Interviewer: How does a nanobody grip a site that mixes greasy side chains with exposed loop backbone? Our target is the ribonuclease VapC from Actinomycetes.

Target: MNEPLSPALLATNVVIDLGDGLDPNSLPGGALYLSAITLAELSAGVSAAKTADEQGARLRRLQWVESSFVPLPFDAEAARFYGQLYGRIRAAGRQPRRRLADLQIAAIAGAHGWPLVTRNPSDFAGLEKLVTAIGV

Starting nanobody: QVQLQESGGGLVQPGGSLRLSCAASGSISDAVLLGWYRQAPGKQREQVATINSQGTTNYADSVKGRFTISRDNAKNTVYLQMNSLKPEDTAVYYCNALRRLTPDALTPSWGQGTQVTVSS

Predicted structure:
């Protein structure tokens, strides 16, 4: 049986750890996606590397991700969902994250009605009515 | 849906060697990541070795230099060559594949596991 396996959206920190320490048993069994926001973060990370060896490793990861996924866009529906997430964080007395990429990724997941898979589900505490965060 | 079946486990003396195989029911040429994981009694499952679609490998520090992951796409099989085995390597070994389901999406598959026991 018996329930259809839900798709899920991978946060950037999950994508980074694929093949590098992450136990895939923690991943949902359905279709796994990533977003263009993750691709942007990985791309920026190449130039941010502090050594040539690290830069090479990050470039190889980026190339592997680009060949492995077609990323989901941050479109108008995701943008409207982002506003809802932002508002809920503010209503809880919290400041939105300084790096807005995590919230944009969560908005893509929420707009699709899919869970977000993340290494840090506590970053999304208080948003459960809008998006499900699965910690891995 | 690809199914994975491990084989090649068994009882071996310290210093010995084993070669684990993971046979897939379908093509692994579209797998973006293949890996071996192990779980000893009372411990969490840990990554042992991975190989991605570009041939990049990663190994747990505890097995570097002793274990080698490889793939044979023609046989739809992933291997783990385990040399210089130690009692600490005793565990159930599982293989995993992360495969393209559609151009947009990936999906994981697990094998059932094979027991490796390193003992005098």
């Amino acid at each position: 049986m018996n329930e259809p396996l839900s798709p899920a959206l991978l946060a950037t920190n999950v994508v980074i750890d694929l093949g590098d320490g992450l136990d895939p048993n923690s991943l949902p069994g359905g279709a796994l996606y990533l977003s263009a926001i993750t691709l942007a973060e990985l791309s920026a990370g190449v130039s941010a590397a502090k050594t040539a060896d690290e830069q090479g490793a990050r470039l190889r990861r980026l190339q592997w991700v680009e060949s492995s996924f077609v990323p989901l866009p941050f479109d108008a529906e995701a943008a409207r969902f982002y506003g809802q997430l932002y508002g809920r964080i503010r209503a809880a007395g919290r400041q939105p994250r300084r790096r807005l990429a995590d919230l944009q990724i969560a908005a893509i997941a929420g707009a699709h009605g899919w869970p977000l898979v993340t290494r840090n589900p506590s970053d999304f505490a208080g948003l459960e009515k809008l998006v499900t965060a699965i910690g891995v | 849906q690809v199914q994975l079946q491990e084989s090649g486990g068994g009882l071996v003396q310290p210093g010995g060697s084993l070669r684990l195989s993971c046979a897939a029911s379908g093509s692994i040429s579209d797998a973006v990541l293949l890996g071996w994981y192990r779980q000893a009694p009372g411990k969490q499952r840990e990554q042992v070795a991975t190989i991605n679609s570009q041939g990049t490998t990663n190994y747990a520090d505890s097995v570097k230099g002793r274990f080698t992951i490889s793939r044979d796409n023609a046989k739809n099989t992933v291997y783990l060559q385990m040399n210089s085995l130690k009692p600490e390597d005793t565990a159930v070994y599982y293989c995993n594949a992360l495969r393209r389901l559609t151009p947009d999406a990936l999906t994981p598959s697990w094998g059932q596991g094979t027991q490796v026991t390193v003992s005098s």

Designer: It has to bury nonpolar surface without stranding polar groups. All structures and binding effects here come from computation, not measurement. Initially, CDR1 and CDR2 meet the target's helical Trp64 and loop around Gly19, while CDR3 runs along target residues 29 to 33. Numbering is sequential, not an antibody scheme, and each mutant is compared with the template, the best design so far.

Interviewer: True or false: N52V+P103M+T107Q changes predicted binding very little.

Designer: False; it deteriorates. Binder Val52 still rests on target Trp64, and binder Gln107 keeps the hydrogen bond to target Gly29. Binder Ser53 loses its bond to Trp64, which may outweigh new bonds to target Asp20.

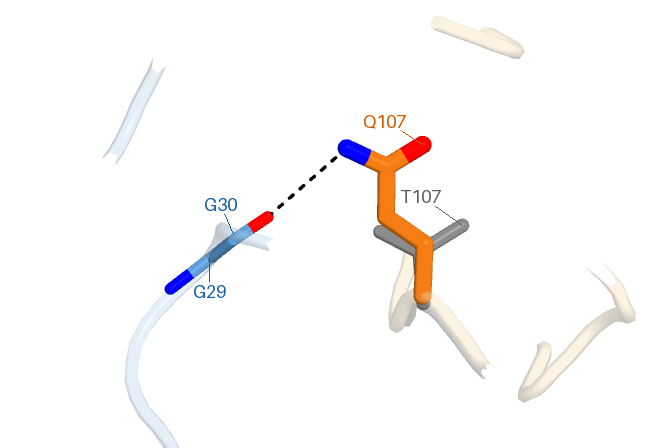
T107Q near target Gly29 and Gly30, with the old side chain gray, the new orange and target residues blue. These views use one predicted model apiece and draw its polar contacts as dashes; some don't hold up in repeat predictions, and the text doesn't count them.

Interviewer: Consider L33N+N52H+L98Y. Does it raise, lower or preserve predicted binding?

Designer: Lowers it greatly. Both binder leucines lie against target Leu18 in the template, so polarity or bulk may be unwelcome there. The mutant has no reliable placement to check that against.

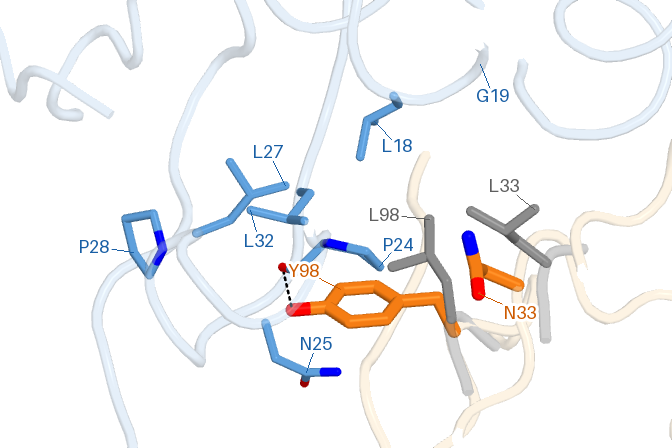
L98Y and L33N around target Leu18, Gly19 and Leu32.

Interviewer: Does L33D+N58P cost us anything?

Designer: Yes, much predicted binding, and the pose is uncertain. Plausibly, aspartate puts charge beside target Leu18, while proline cannot replace binder Asn58's hydrogen bond to the target's Gly19 backbone.

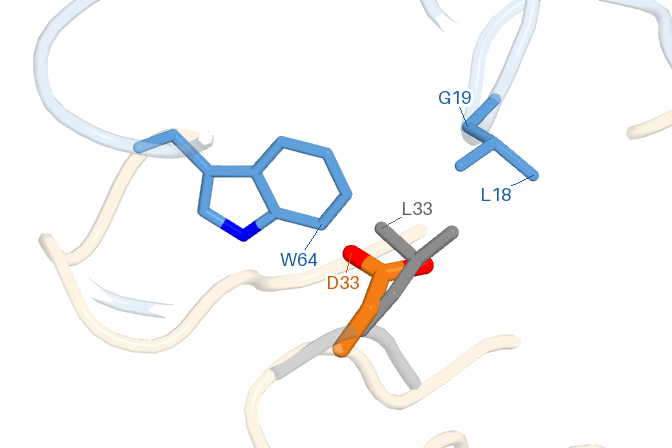
L33D beside target Leu18, Gly19 and Trp64.

Interviewer: How should P103I+A105S+T107V rank against the template?

Designer: Level, by prediction. Binder Ser105 keeps alanine's contacts with target Ala31 and Tyr33, and position 103 remains peripheral. Binder Val107 gives up the bond to target Gly29, which seems dispensable.

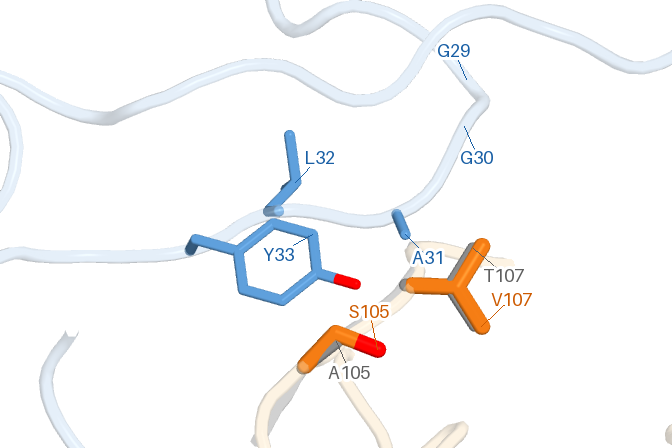
A105S and T107V along target Gly29 to Tyr33.

Interviewer: Tag Q54L+T56W+D104Y: better, worse or tie.

Designer: Better in the predictions, so it becomes the template. In CDR2, Leu54 reaches target Gln63 as well as Trp64, and Trp56 lies on target Arg60 and Gln63, where threonine only grazed Arg60. In CDR3, Tyr104 touches target Val70 besides Tyr33. Extra buried surface probably helps, though no edit can take sole credit.

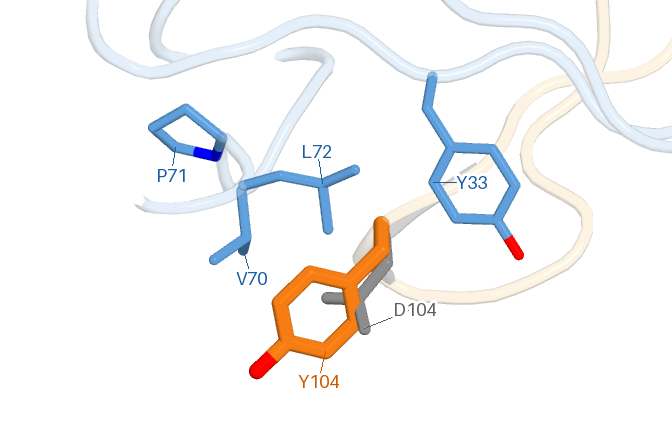
D104Y beside target Tyr33 and Val70.

Interviewer: Does L54G+L98I+R100M reduce affinity?

Designer: Yes, predicted affinity falls steeply. Binder Gly54 and Ile98 nearly let go of target Trp64 and Leu18, respectively. Binder Met100 cannot make arginine's hydrogen bonds to the backbone of target Ser67 and Ser68. Any of these could matter.

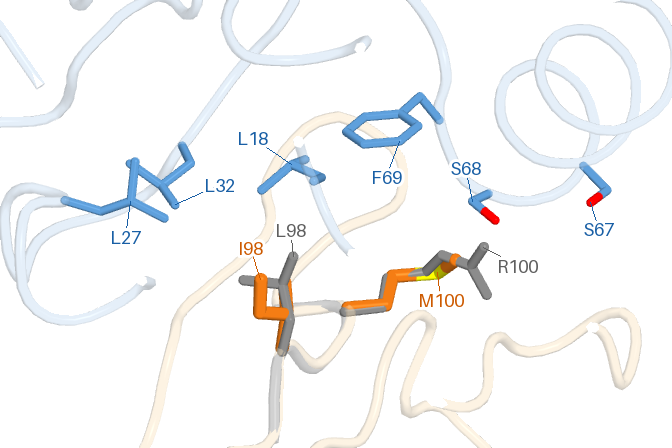
R100M and L98I with target Leu18, Ser67 and Ser68.

Interviewer: True or false: N58G+L98S+L106V leaves modelled binding about unchanged.

Designer: False; it deteriorates badly. Binder Gly58 drops the bonds to target Gly19 and Asp20, and binder Ser98 leaves target Leu18. Binder Val106 retains its predecessor's contacts, so suspicion leans toward the other two edits.

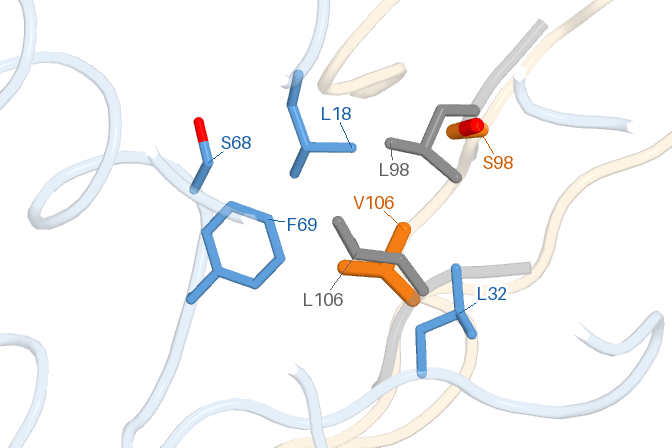
L106V and L98S near target Leu18, Leu32 and Phe69.

Interviewer: Consider R100H+P103L+A105I. Where does predicted binding go?

Designer: Far down. Binder His100 bonds to target Ser68 but no longer Ser67. Binder Leu103 touches target Val70 without proline's backbone bond, and binder Ile105 shifts from target Tyr33 to Ala31. I infer that CDR3 sits less well.

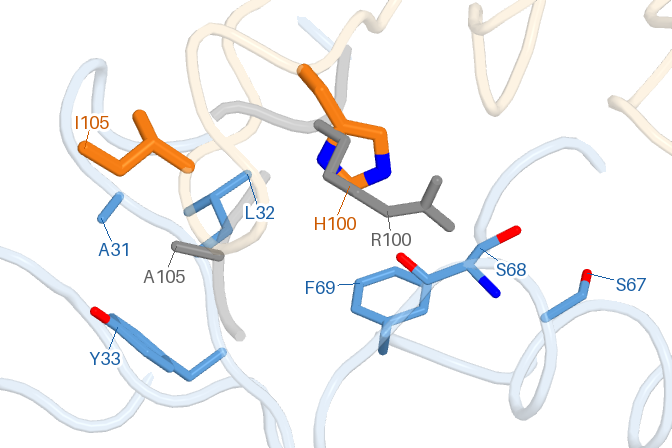
R100H and A105I near target Ala31, Tyr33, Ser67 and Ser68.

Interviewer: Is there a cost to S53D+N96T+L106D?

Designer: Yes, a heavy predicted loss. Binder Asp106 gives up both backbone pairing with target Leu32 and contact with Phe69, perhaps because charge is costly to bury there. Binder Asp53 also loses the bond to target Trp64, and binder Thr96 recedes from target Pro24.

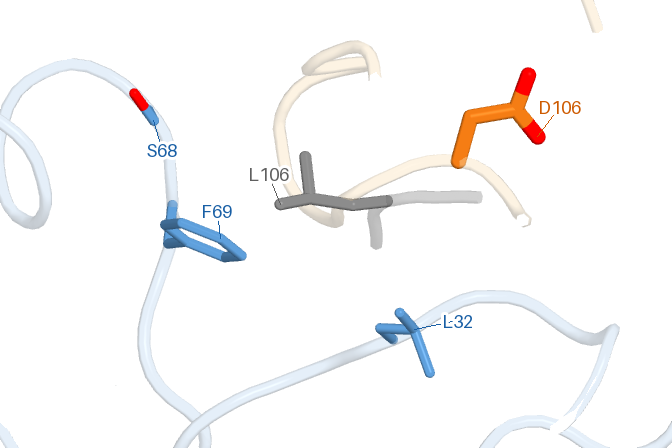
L106D beside target Leu32 and Phe69.

Interviewer: Where does Y104L+T107I rank?

Designer: Level with the template in predicted binding. Binder Leu104 covers target Tyr33 and Val70 as tyrosine does, suggesting a ring is optional. Binder Ile107 settles closer to target Gly30 without evident benefit.

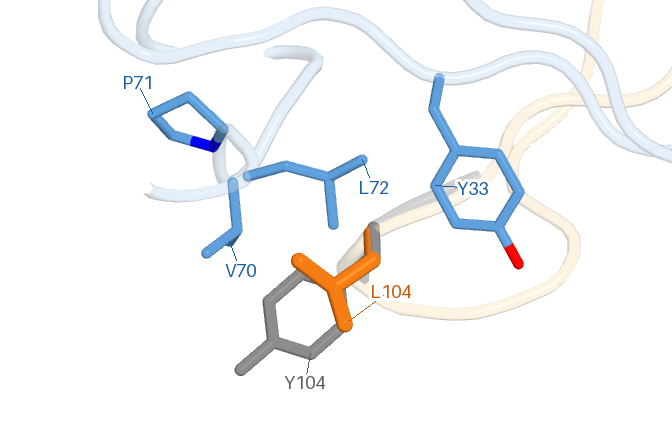
Y104L against target Tyr33 and Val70.

Interviewer: Better, worse or tie for S53A+L98R+Y104I?

Designer: Much worse by prediction, with no trustworthy pose. Alanine removes the binder hydroxyl that bonds to target Trp64, and arginine brings charge where leucine meets target Leu18. The isoleucine's share is unknown.

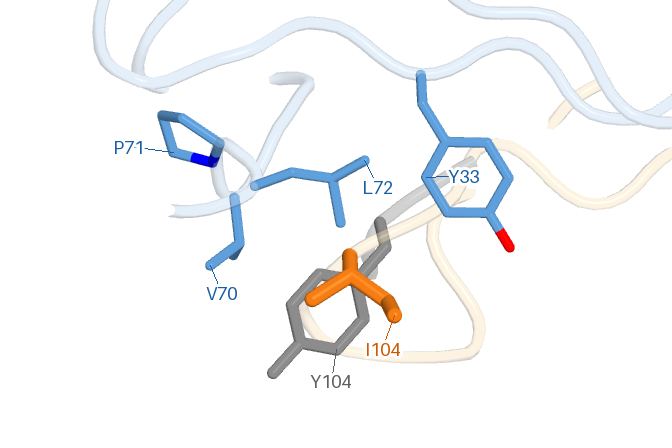
Y104I near target Tyr33 and Val70.

Interviewer: Does T107L+P108F reduce affinity?

Designer: No, predicted affinity increases, and this becomes the template. Proline rested on target Gly29, whereas binder Phe108 nestles among target Leu18, Pro24, Leu27 and Leu32, seemingly filling a hydrophobic pocket. Binder Leu107 adds packing on target Leu5 and Gly30, so both may contribute. Meanwhile, binder Leu98 loses contact with Leu18.

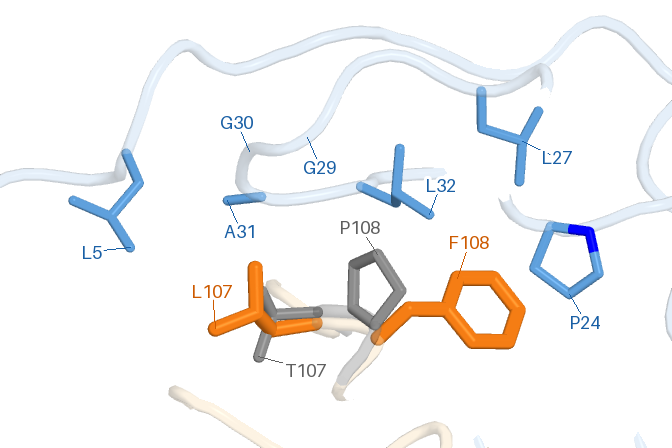
P108F and T107L among target Leu5, Pro24, Leu27 and Leu32.

Interviewer: True or false: T50S+A105T+L107R hardly changes computed binding.

Designer: False; it deteriorates. Binder Ser50 keeps the bond to target Gly19, and binder Thr105 still meets target Tyr33. Binder Arg107 only brushes target Leu5 and Gly30, making lost leucine packing the likeliest cause.

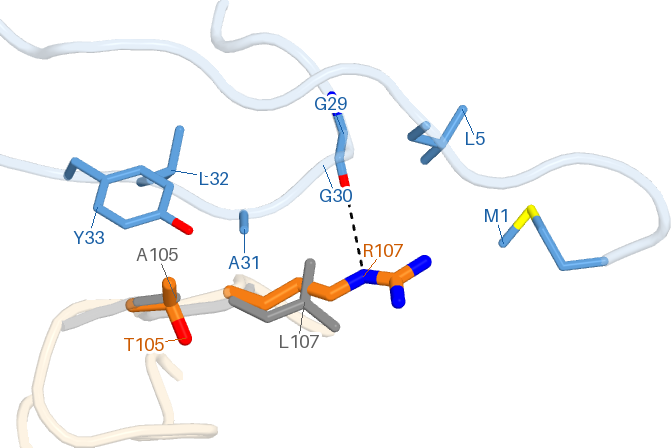
L107R and A105T near target Leu5, Gly30 and Tyr33.

Interviewer: Consider P103R+L106N. Is predicted binding raised, lowered or preserved?

Designer: Preserved, so the template stays. Binder Asn106 keeps the pairing with target Leu32 and contact with Phe69, adding a bond to the target's Ser68 backbone. Binder Arg103 leans on target Val70. Position 106 can evidently be polar, at least alongside this edit.

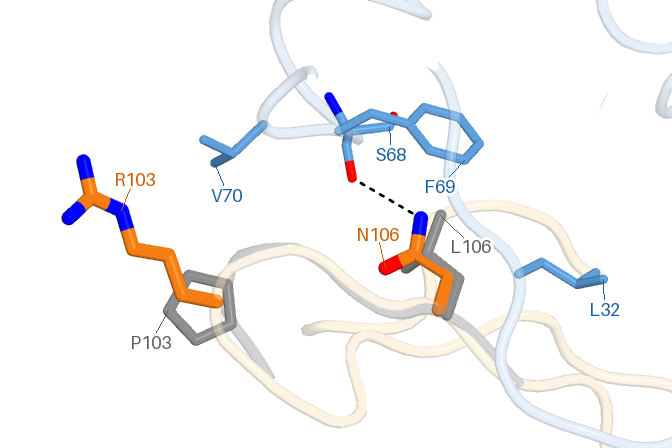
L106N and P103R with target Leu32, Ser68, Phe69 and Val70.

Interviewer: Does L33W+W56Q+F108M cost anything?

Designer: Yes, predicted binding is lost. Binder Met108 touches only target Pro24, apparently underfilling the pocket. The other two positions keep their partners, but binder Gln47 loses bonds to target Gly19 and Asp20.

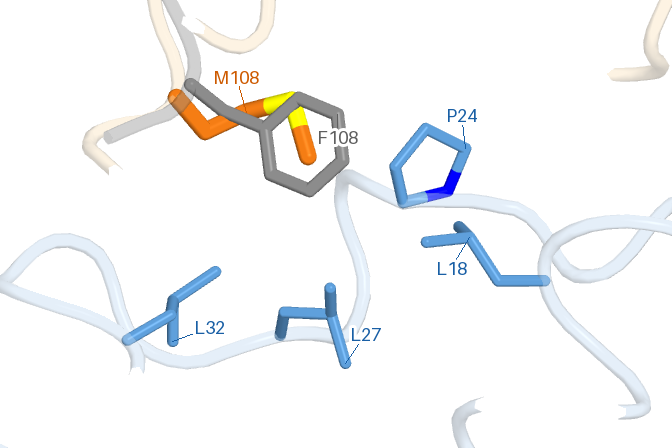
F108M among target Leu18, Pro24, Leu27 and Leu32.

Interviewer: How should L33T+Y104F+L107A rank?

Designer: Far below the template, by prediction. Binder Phe104 keeps tyrosine's contacts, but the smaller Thr33 withdraws from target Gly19 and Trp64, and the binder's Ala107 leaves target Leu5. Binder Gln47 again loses bonds. Reduced packing probably contributes.

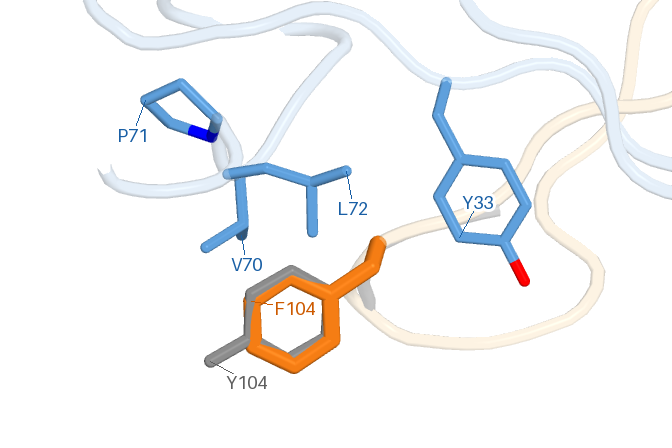
Y104F beside target Tyr33, Val70 and Leu72.

Interviewer: Tag L98Q+L101R+L106V: better, worse or tie.

Designer: Far worse in the predictions. The edited positions explain little: binder Leu98 and Leu101 hardly engage this target surface, and Val106 keeps its contacts. Binder Gln47 and Arg100 lose bonds to target Asp20 and Ser67, respectively, so the effect may be indirect.

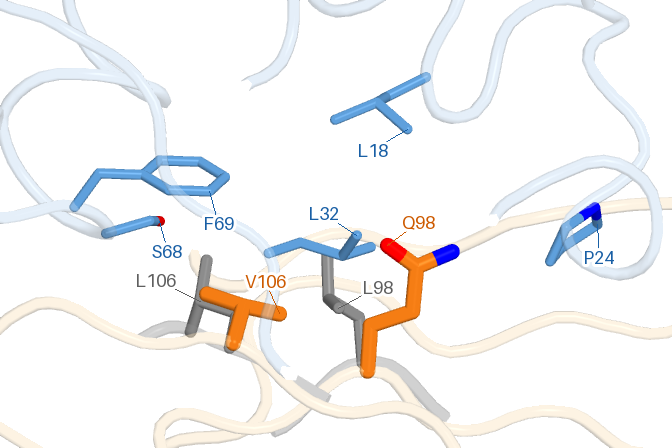
L106V and L98Q near target Leu18, Pro24, Leu32 and Phe69.

Interviewer: Which design is best overall?

Designer: The one carrying Q54L+T56W+D104Y+T107L+P108F. Its predicted binding is far better than the start's, with a confidently modelled interface.

Final nanobody: QVQLQESGGGLVQPGGSLRLSCAASGSISDAVLLGWYRQAPGKQREQVATINSLGWTNYADSVKGRFTISRDNAKNTVYLQMNSLKPEDTAVYYCNALRRLTPYALLFSWGQGTQVTVSS

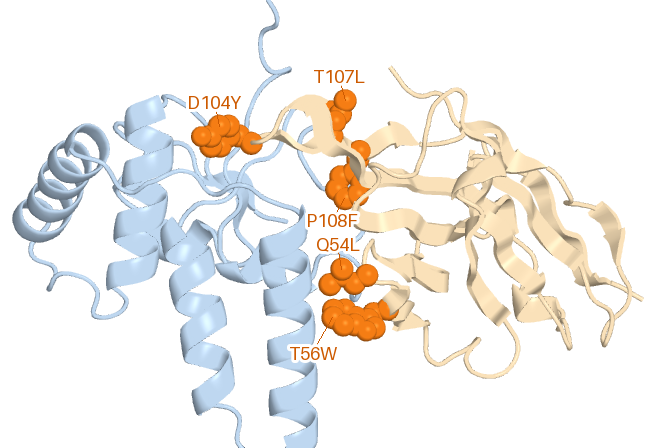
The final complex, with target pale blue, binder pale orange and side chains changed from the start as orange spheres.

Interviewer: What does this target want from a binder?

Designer: The predictions favor broad nonpolar packing: phenylalanine at binder 108 in the target's Leu18, Pro24, Leu27 and Leu32 pocket, leucine at 107 against target Leu5, and tyrosine or leucine at 104 over target Tyr33 and Val70. Binder Leu54 and Trp56 cover the target helix from Arg60 to Trp64.

They also favor keeping the hydrogen bonds: binder Gln47, Thr50 and Asn58 to the target's Gly19 loop, Ser53 to target Trp64, Arg100 to target Ser67 and Ser68, and the backbone of binder 106 to target Leu32.

Avoid replacing binder Leu33 or Leu98, since every such mutant is predicted to bind worse, and be wary of aspartate at 106 or arginine at 107. Because edits always come in groups, each single-position preference remains an inference.